# Shaping a nanobody interface, substitution by substitution

The target is a polymerase nucleotidyl transferase domain-containing protein from Verrucomicrobiota.

Target sequence: MQLKDHIPVAYARRLAHSIGRYLKDRYGATKVLLFGSLTLGAYNPDFSDIDVYFEGVREELVASAMADCRRNFGERDSMGRKRIDYVQAEHLAPEQRDRISKVGEEI

Starting nanobody, numbered sequentially rather than by an antibody scheme: QVQLQESGGGLVQAGGSLRLSCAVSGSTVSDLAMDWYRQAPGKQRELVASLARGFPTEYADSVKGRFTITRDNAKNTVYLQMNSLKPEDTAVYYCHADPLPGDTGRILENYWGQGTQVTVSS

Computed backbone of the complex, before any changes:
């Protein structure tokens, strides 16, 4: 699925919440956070990405979860820019996980 | 093609009320995510209220308890009821329509109304 080039903040937030619900319901994610410019008041609908942190998906399922998310919700706009960044907690350094947990919005 | 027509703006005294309307043509309003944004001079356009099937209704903190977004499916129209208006609510208000997330419909870009001016005098 391809995203549109201009992604208003309300759509970006709805999309992030849909991704979170999907990962929890279909893949057993135990925590999903929205972070980055959407949570910091710096979101630009013409070029900002949507940063989604997830944890608790079994490692053998992560590739399938990401393929399904890209198919159902997208990743790139029509200009080829990556607009959704799927960040797996288990691959982050502890300091990065801590930073995201402090500023992230549970979804 | 989806078209949005706002109405109901105007000049009002602080503490007053206005109801904005956004008439939708070219699609069924219940199939869309419908939002109100506003833009004051020299400021960025900001989200005011958001209404989409399957999602909680959302409001900017600055308008919570004073503004209410609603949908009338029979009239294919979305409303913004604005109560207890303040001078800082002065802005051009824009109706906006998007597809629901994961929808593969023919809405290729964002649809915006032309805007309606709300001016709140002290």
């Amino acid at each position: 699925m391809q995203l549109k080039d201009h992604i208003p903040v309300a759509y970006a937030r709805r999309l992030a919440h849909s991704i979170g619900r999907y990962l929890k319901d279909r893949y057993g994610a135990t925590k999903v956070l929205l972070f980055g410019s959407l949570t910091l008041g710096a979101y630009n609908p013409d070029f900002s990405d949507i940063d989604v942190y997830f944890e608790g998906v079994r490692e053998e399922l992560v590739a399938s979860a990401m393929a399904d998310c890209r198919r159902n919700f997208g990743e790139r706009d029509s200009m080829g820019r990556k607009r959704i960044d799927y960040v797996q907690a288990e691959h982050l350094a502890p300091e990065q996980r801590d930073r995201i947990s402090k500023v992230g919005e549970e979804i | 093609q989806v078209q949005l027509q706002e109405s109901g703006g105007g000049l009002v005294q602080a503490g007053g009320s206005l109801r904005l309307s956004c008439a939708v043509s070219g699609s069924t309003v219940s199939d869309l995510a419908m939002d109100w944004y506003r833009q004051a001079p020299g400021k960025q356009r900001e989200l005011v209220a958001s209404l989409a099937r399957g999602f909680p209704t959302e409001y900017a903190d600055s308008v919570k308890g004073r503004f209410t977004i609603t949908r009338d499916n029979a009239k294919n129209t979305v409303y913004l009821q604005m109560n207890s208006l303040k001078p800082e609510d002065t802005a051009v208000y824009y109706c906006h329509a998007d597809p629901l997330p994961g929808d593969t419909g023919r809405i290729l870009e964002n649809y915006w109304g032309q805007g309606t001016q709300v001016t709140v005098s002290s």

Every structure here, and every gain, loss or tie in binding, is a computed estimate rather than a measurement.

## CDR3 and the approach to target R14

Problem: What does G102S do to predicted binding?

Solution: It weakens it sharply. In the starting nanobody, G102 of the CDR3 loop only brushes target N72, yet the serine mutant has no reliable bound structure. So light a contact does not explain the loss. The starting design remains the reference, meaning the best design so far.

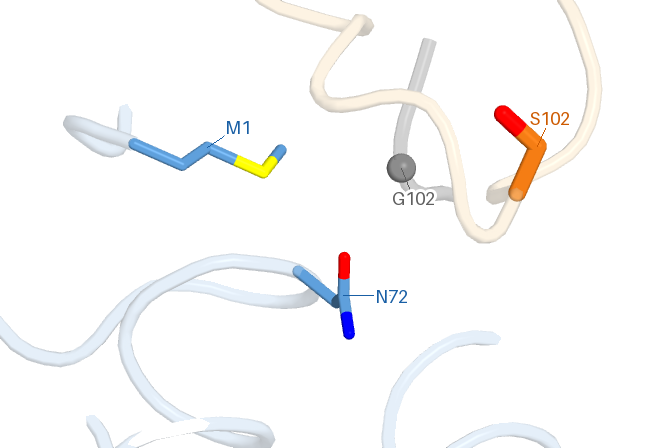
G102S near target M1 and N72, with the old residue in gray, the new one in orange and the target's residues in blue. Here and below, any dashes link polar atoms that lie close in one sampled model; the description keeps to bonds found in a majority of the models.

Problem: Relative to the reference, would D35L be expected to raise or lower binding?

Solution: Lower it, most likely by a lot. The binder's D35, in CDR1, forms a salt bridge with target R14. Leucine is similar in shape but uncharged, which probably explains why the mutant finds no convincing placement. D35 stays.

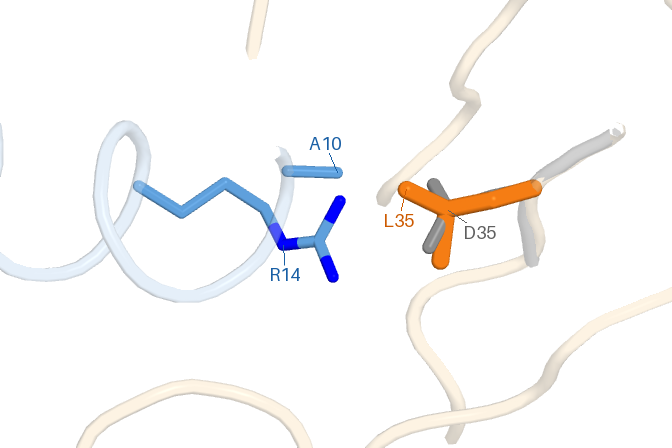
D35L overlaid on the reference pose, with target A10 and R14.

Problem: What is the predicted binding consequence of P101D+N110P?

Solution: Decline, and a steep one. In the reference CDR3, P101 rests against target R14, L15 and S18, while N110 touches target P8 and hydrogen-bonds to the backbone of H6. The mutant gives up a nonpolar ring at one site and a hydrogen-bonding amide at the other. Either could account for its failure to dock reliably, and both are dropped.

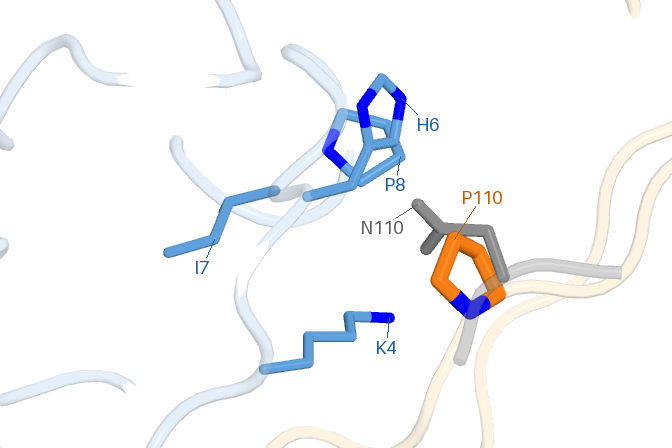
N110P overlaid on the reference pose, with target K4, H6, I7 and P8.

Problem: Is N110T expected to keep, gain or lose binding?

Solution: It is likely to keep it. The pose shifts, and threonine only grazes target K4, giving up asparagine's contacts with H6 and P8. Those contacts appear dispensable, but with no gain the reference stands.

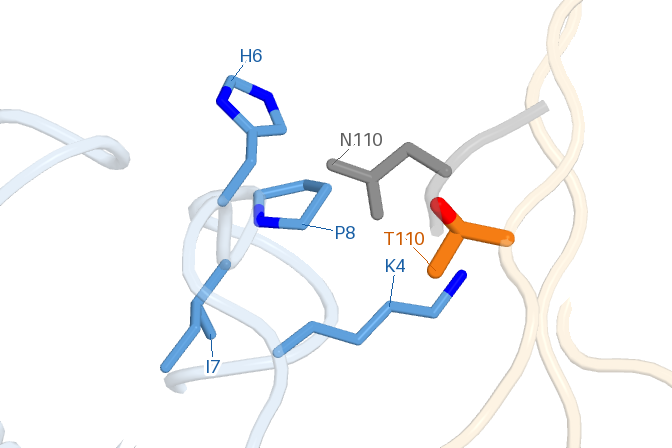
N110T beside target K4, H6, I7 and P8.

## CDR2 and its neighbors along the target helix

Problem: If A52E+F55Y were made, would the nanobody be expected to lose grip?

Solution: Yes, its modelled grip loosens greatly, leaving no trustworthy pose. In the reference CDR2, A52 skims target R14 and F55 lies against it. Glutamate might seem a good partner for arginine, but both substitutions add bulk and polarity where space may be tight. Neither is kept.

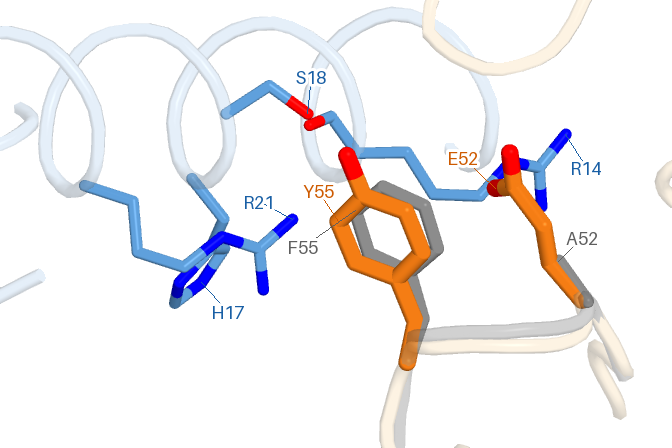
A52E+F55Y overlaid on the reference pose, with target R14, H17, S18 and R21.

Problem: Does S50Y+L100W weaken or strengthen predicted binding?

Solution: It weakens it severely, and the pair is discarded. The binder's S50 hydrogen-bonds to target R14, whereas L100 has no lasting partner. No clear complex emerges with the two large aromatics. Crowding near R14 is a plausible cause, though their effects cannot be separated.

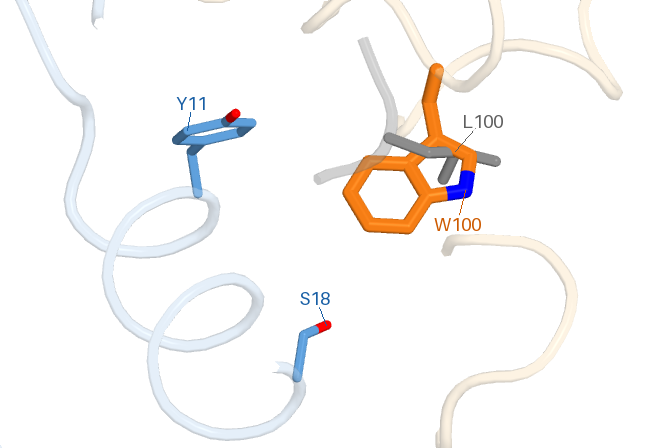
L100W overlaid on the reference pose, with target Y11 and S18.

Problem: What does D35G+L100K do to computed binding?

Solution: It weakens it heavily, and the binding mode becomes uncertain. Like leucine before it, glycine removes the salt bridge to target R14, suggesting that the acid itself matters. The new lysine may also be unwelcome near an arginine-rich helix. The reference is unchanged.

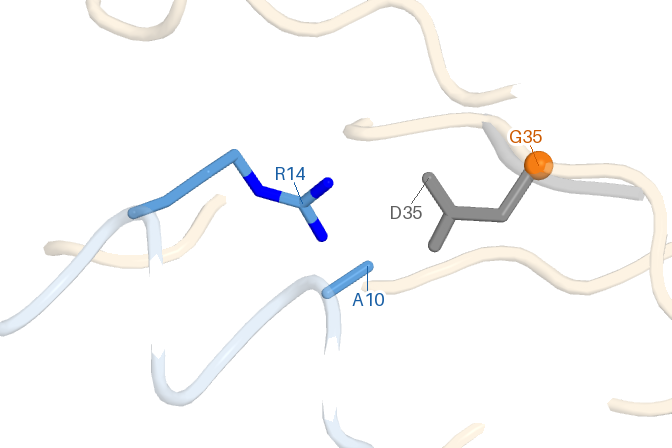
D35G overlaid on the reference pose, with target A10 and R14.

Problem: Would F55K+D103Y be expected to raise or lower binding against the reference?

Solution: Lower it substantially, with no dependable pose predicted. The binder's D103 has no regular contact, but its F55 leans on target R14. Replacing that ring with lysine could set two positive charges against each other, although the tyrosine may contribute too. Both are set aside.

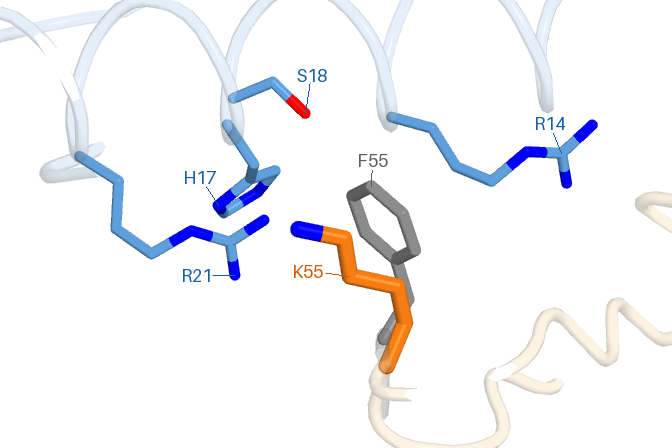
F55K overlaid on the reference pose, with target R14, H17, S18 and R21.

## CDR3 and CDR1 around target Y11 and R14

Problem: Which word describes the predicted effect of L100T+G102R on binding?

Solution: Decline, by a wide margin. The binder's L100 makes no stable contact and G102 scarcely reaches target N72, so lost contacts hardly explain why the mutant has no settled placement. Altered loop shape or added positive charge might. The reference holds.

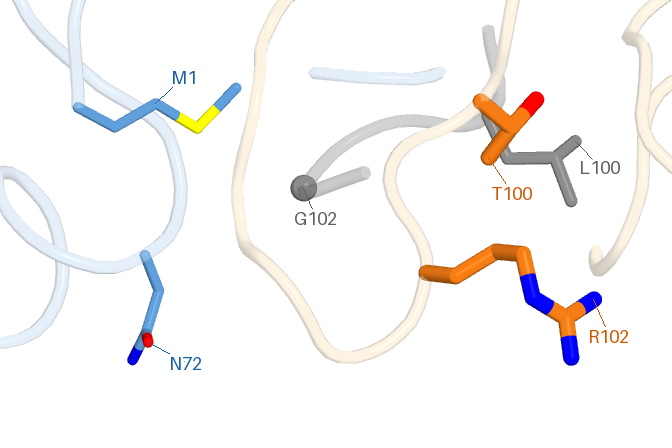
L100T+G102R overlaid on the reference pose, with target M1 and N72.

Problem: Should we expect P99N+N110S to keep, gain or lose binding?

Solution: It is likely to gain, and it becomes the reference. Binder position 99 grazes target Y11 before and after, while S110 loses the hydrogen bond to target H6 and most of the contact with P8. The pose shifts, however, bringing binder L108 against target K4 and Y11, and binder D35 against A10. The benefit may come from this reseating, which cannot be credited to either substitution alone.

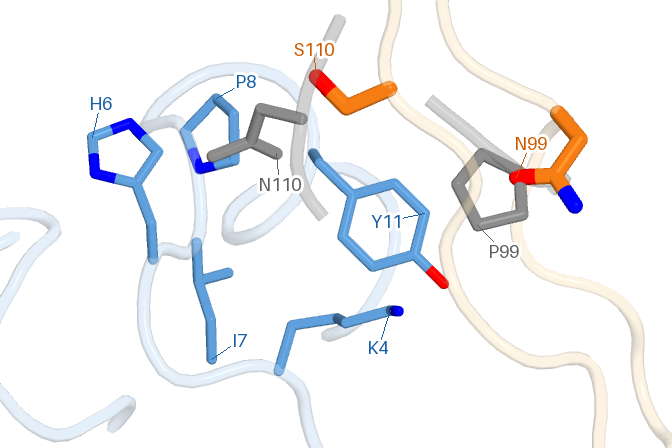
P99N+N110S with target K4, H6, I7, P8 and Y11.

Problem: Would making A33G loosen the modelled grip on the target?

Solution: No, the predicted grip tightens greatly, and this mutant becomes the reference. In CDR1, A33 presses on target R14, whereas glycine hardly touches it. Binder S50 loses its hydrogen bond to R14, but L100 now meets that arginine, D103 meets target Y22, and the backbone of G54 regains a hydrogen bond to target R21 seen in the starting design. Removing a methyl group may let the surrounding loops settle closer.

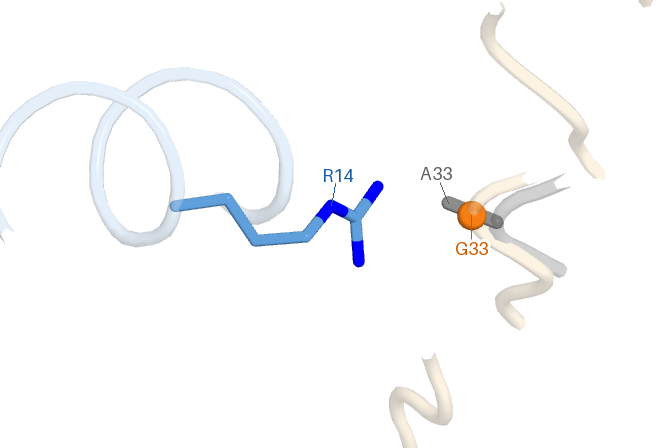
A33G beside target R14.

Problem: Is N99S+P101Y predicted to weaken or strengthen binding?

Solution: Weaken it, markedly. Binder P101 nestles among target Y11, R14, L15 and S18, and N99 brushes Y11, but neither replacement holds a contact. Although binder S50 recovers its bond to R14, P56 leaves target H17 and D103 leaves target Y22 and F73. Tyrosine may be too large for the proline's seat. The pair is dropped.

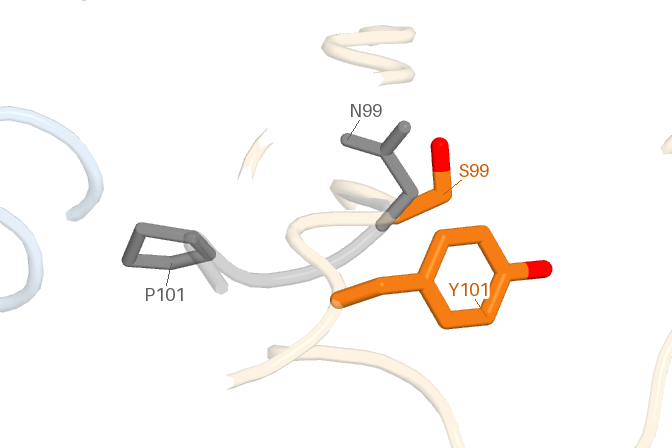
N99S+P101Y with the old binder overlaid on the new pose and no target residue near enough to draw.

## CDR2 and the surface near target A10 and R13

Problem: What does S50R+E58D do to modelled binding?

Solution: It weakens it drastically, leaving no credible pose. Binder S50 sits lightly against target A10 and R14, where arginine would add bulk and like charge. Binder E58 forms a salt bridge with target R13 that the shorter aspartate may struggle to keep. Either could be responsible, and neither carries forward.

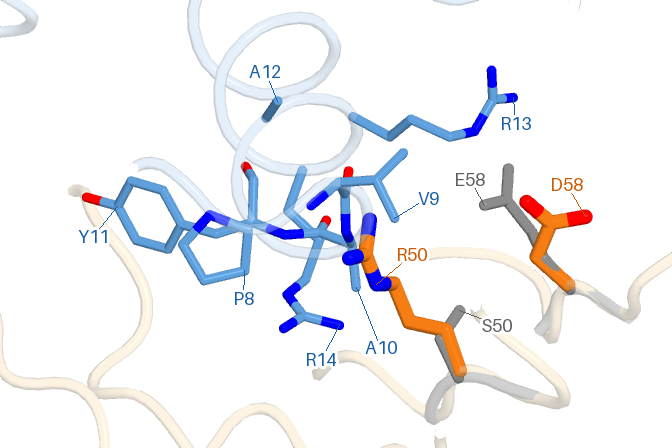
S50R+E58D overlaid on the reference pose, with target P8 through R14.

Problem: Compared with the reference, is E58Y+L100V expected to raise or lower binding?

Solution: Lower it, most likely, so the reference stays. Tyrosine still lies against target R13 and removes a like-charge pairing with target E105, but it forfeits the R13 salt bridge. Valine trades leucine's contact with target R14 for a glancing one with Y11. Together, these losses seem to outweigh any relief from repulsion.

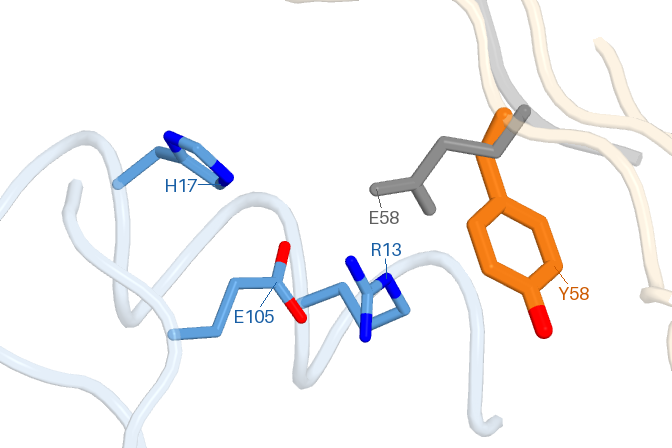
E58Y with target R13, H17 and E105.

Problem: What effect is R53E predicted to have on binding?

Solution: None. Neither side chain at binder position 53 engages the target consistently, which may be why reversing the charge is tolerated. Binder L100 slips off target R14 and D103 off target F73 at no evident cost. The reference keeps R53.

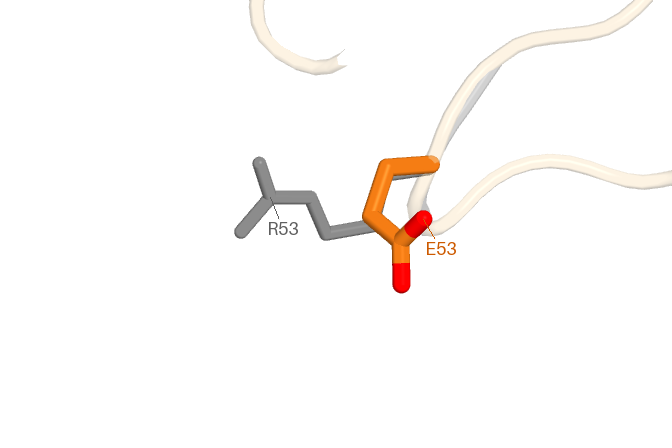
R53E, with no target residue near enough to draw.

Problem: Is the D35R+S50A mutant expected to keep, gain or lose binding?

Solution: It is likely to lose a great deal, and no convincing complex is found. Binder D35 touches target A10 and pairs with R14, while S50 only skims both. Arginine at 35 would turn attraction into repulsion, making it the likelier culprit given the other losses at this position. Neither substitution is retained.

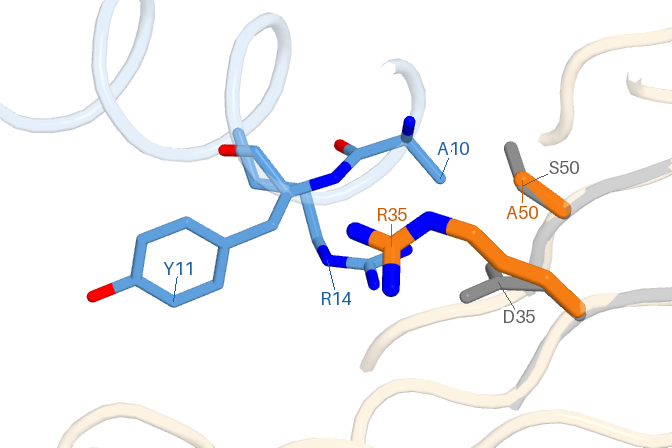
D35R+S50A overlaid on the reference pose, with target A10, Y11 and R14.

## CDR3 between the helix and the target's N-terminus

Problem: If P101D were made alone, would the nanobody be predicted to lose grip?

Solution: Yes, its computed grip loosens dramatically, with no reliable pose. Aspartate puts a charge where proline fits against target Y11, R14, L15 and S18, and it frees a constrained backbone. Even beside an arginine, shape appears to matter more here than opposite charge. P101 stays.

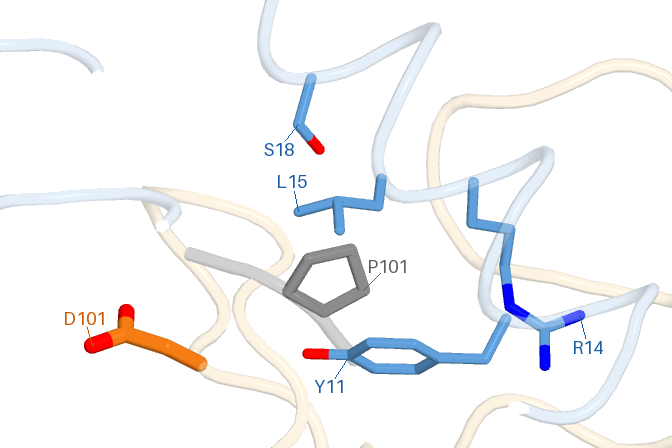
P101D overlaid on the reference pose, with target Y11, R14, L15 and S18.

Problem: Does G102S+L108M weaken or strengthen computed binding?

Solution: It strengthens it, and the mutant becomes the reference. Flexible methionine keeps leucine's contacts with target K4 and Y11 and adds P8, while binder I107 reaches target M1. Serine, like glycine, only brushes target N72 and F73. The contacts point toward M108, but no mutant isolates it. G102S alone is very costly in the starting design, so its effect seems to depend on the surrounding sequence.

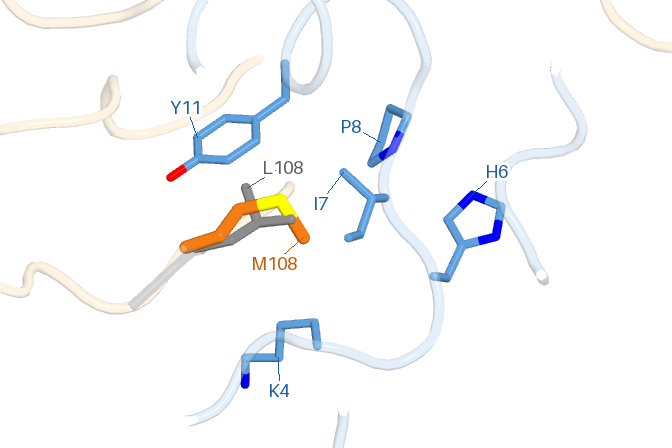
L108M with target K4, H6, I7, P8 and Y11.

## The whole interface

The best design carries A33G+P99N+G102S+L108M+N110S. It is predicted to bind far better than the starting nanobody, and its interface is modelled with confidence.

Final sequence: QVQLQESGGGLVQAGGSLRLSCAVSGSTVSDLGMDWYRQAPGKQRELVASLARGFPTEYADSVKGRFTITRDNAKNTVYLQMNSLKPEDTAVYYCHADNLPSDTGRIMESYWGQGTQVTVSS

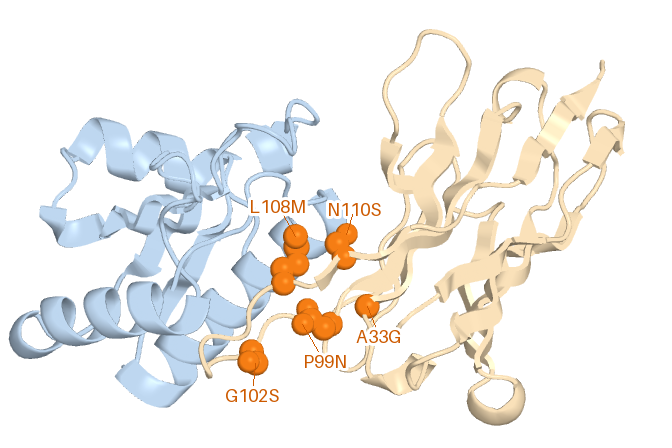
The final complex, with the target in pale blue, the binder in pale orange and side chains that differ from the start as orange spheres.

The predictions favor a binder built around target R14. Binder D35 and D98 supply its salt bridges, while A52, F55, L100 and P101 surround it with nonpolar surface. Single substitutions most clearly support an acid at 35, proline at 101 and glycine at 33. Farther out, binder E58 pairs with target R13, and D103 with target R26.

Toward the target's N-terminus, the models favor mostly hydrophobic contact. Framework residues Y37 and L47 cover target V9 and A10, and the binder's H96, I107 and M108 together meet target M1, K4, P8 and Y11. Binder position 110 accepts small polar residues, and 53 tolerates either charge.

The predictions argue against removing the acid at 35 or replacing P101. Less directly, since the evidence comes from paired substitutions, they discourage bulky or positive side chains near target R14 and any replacement of binder E58 that gives up its salt bridge.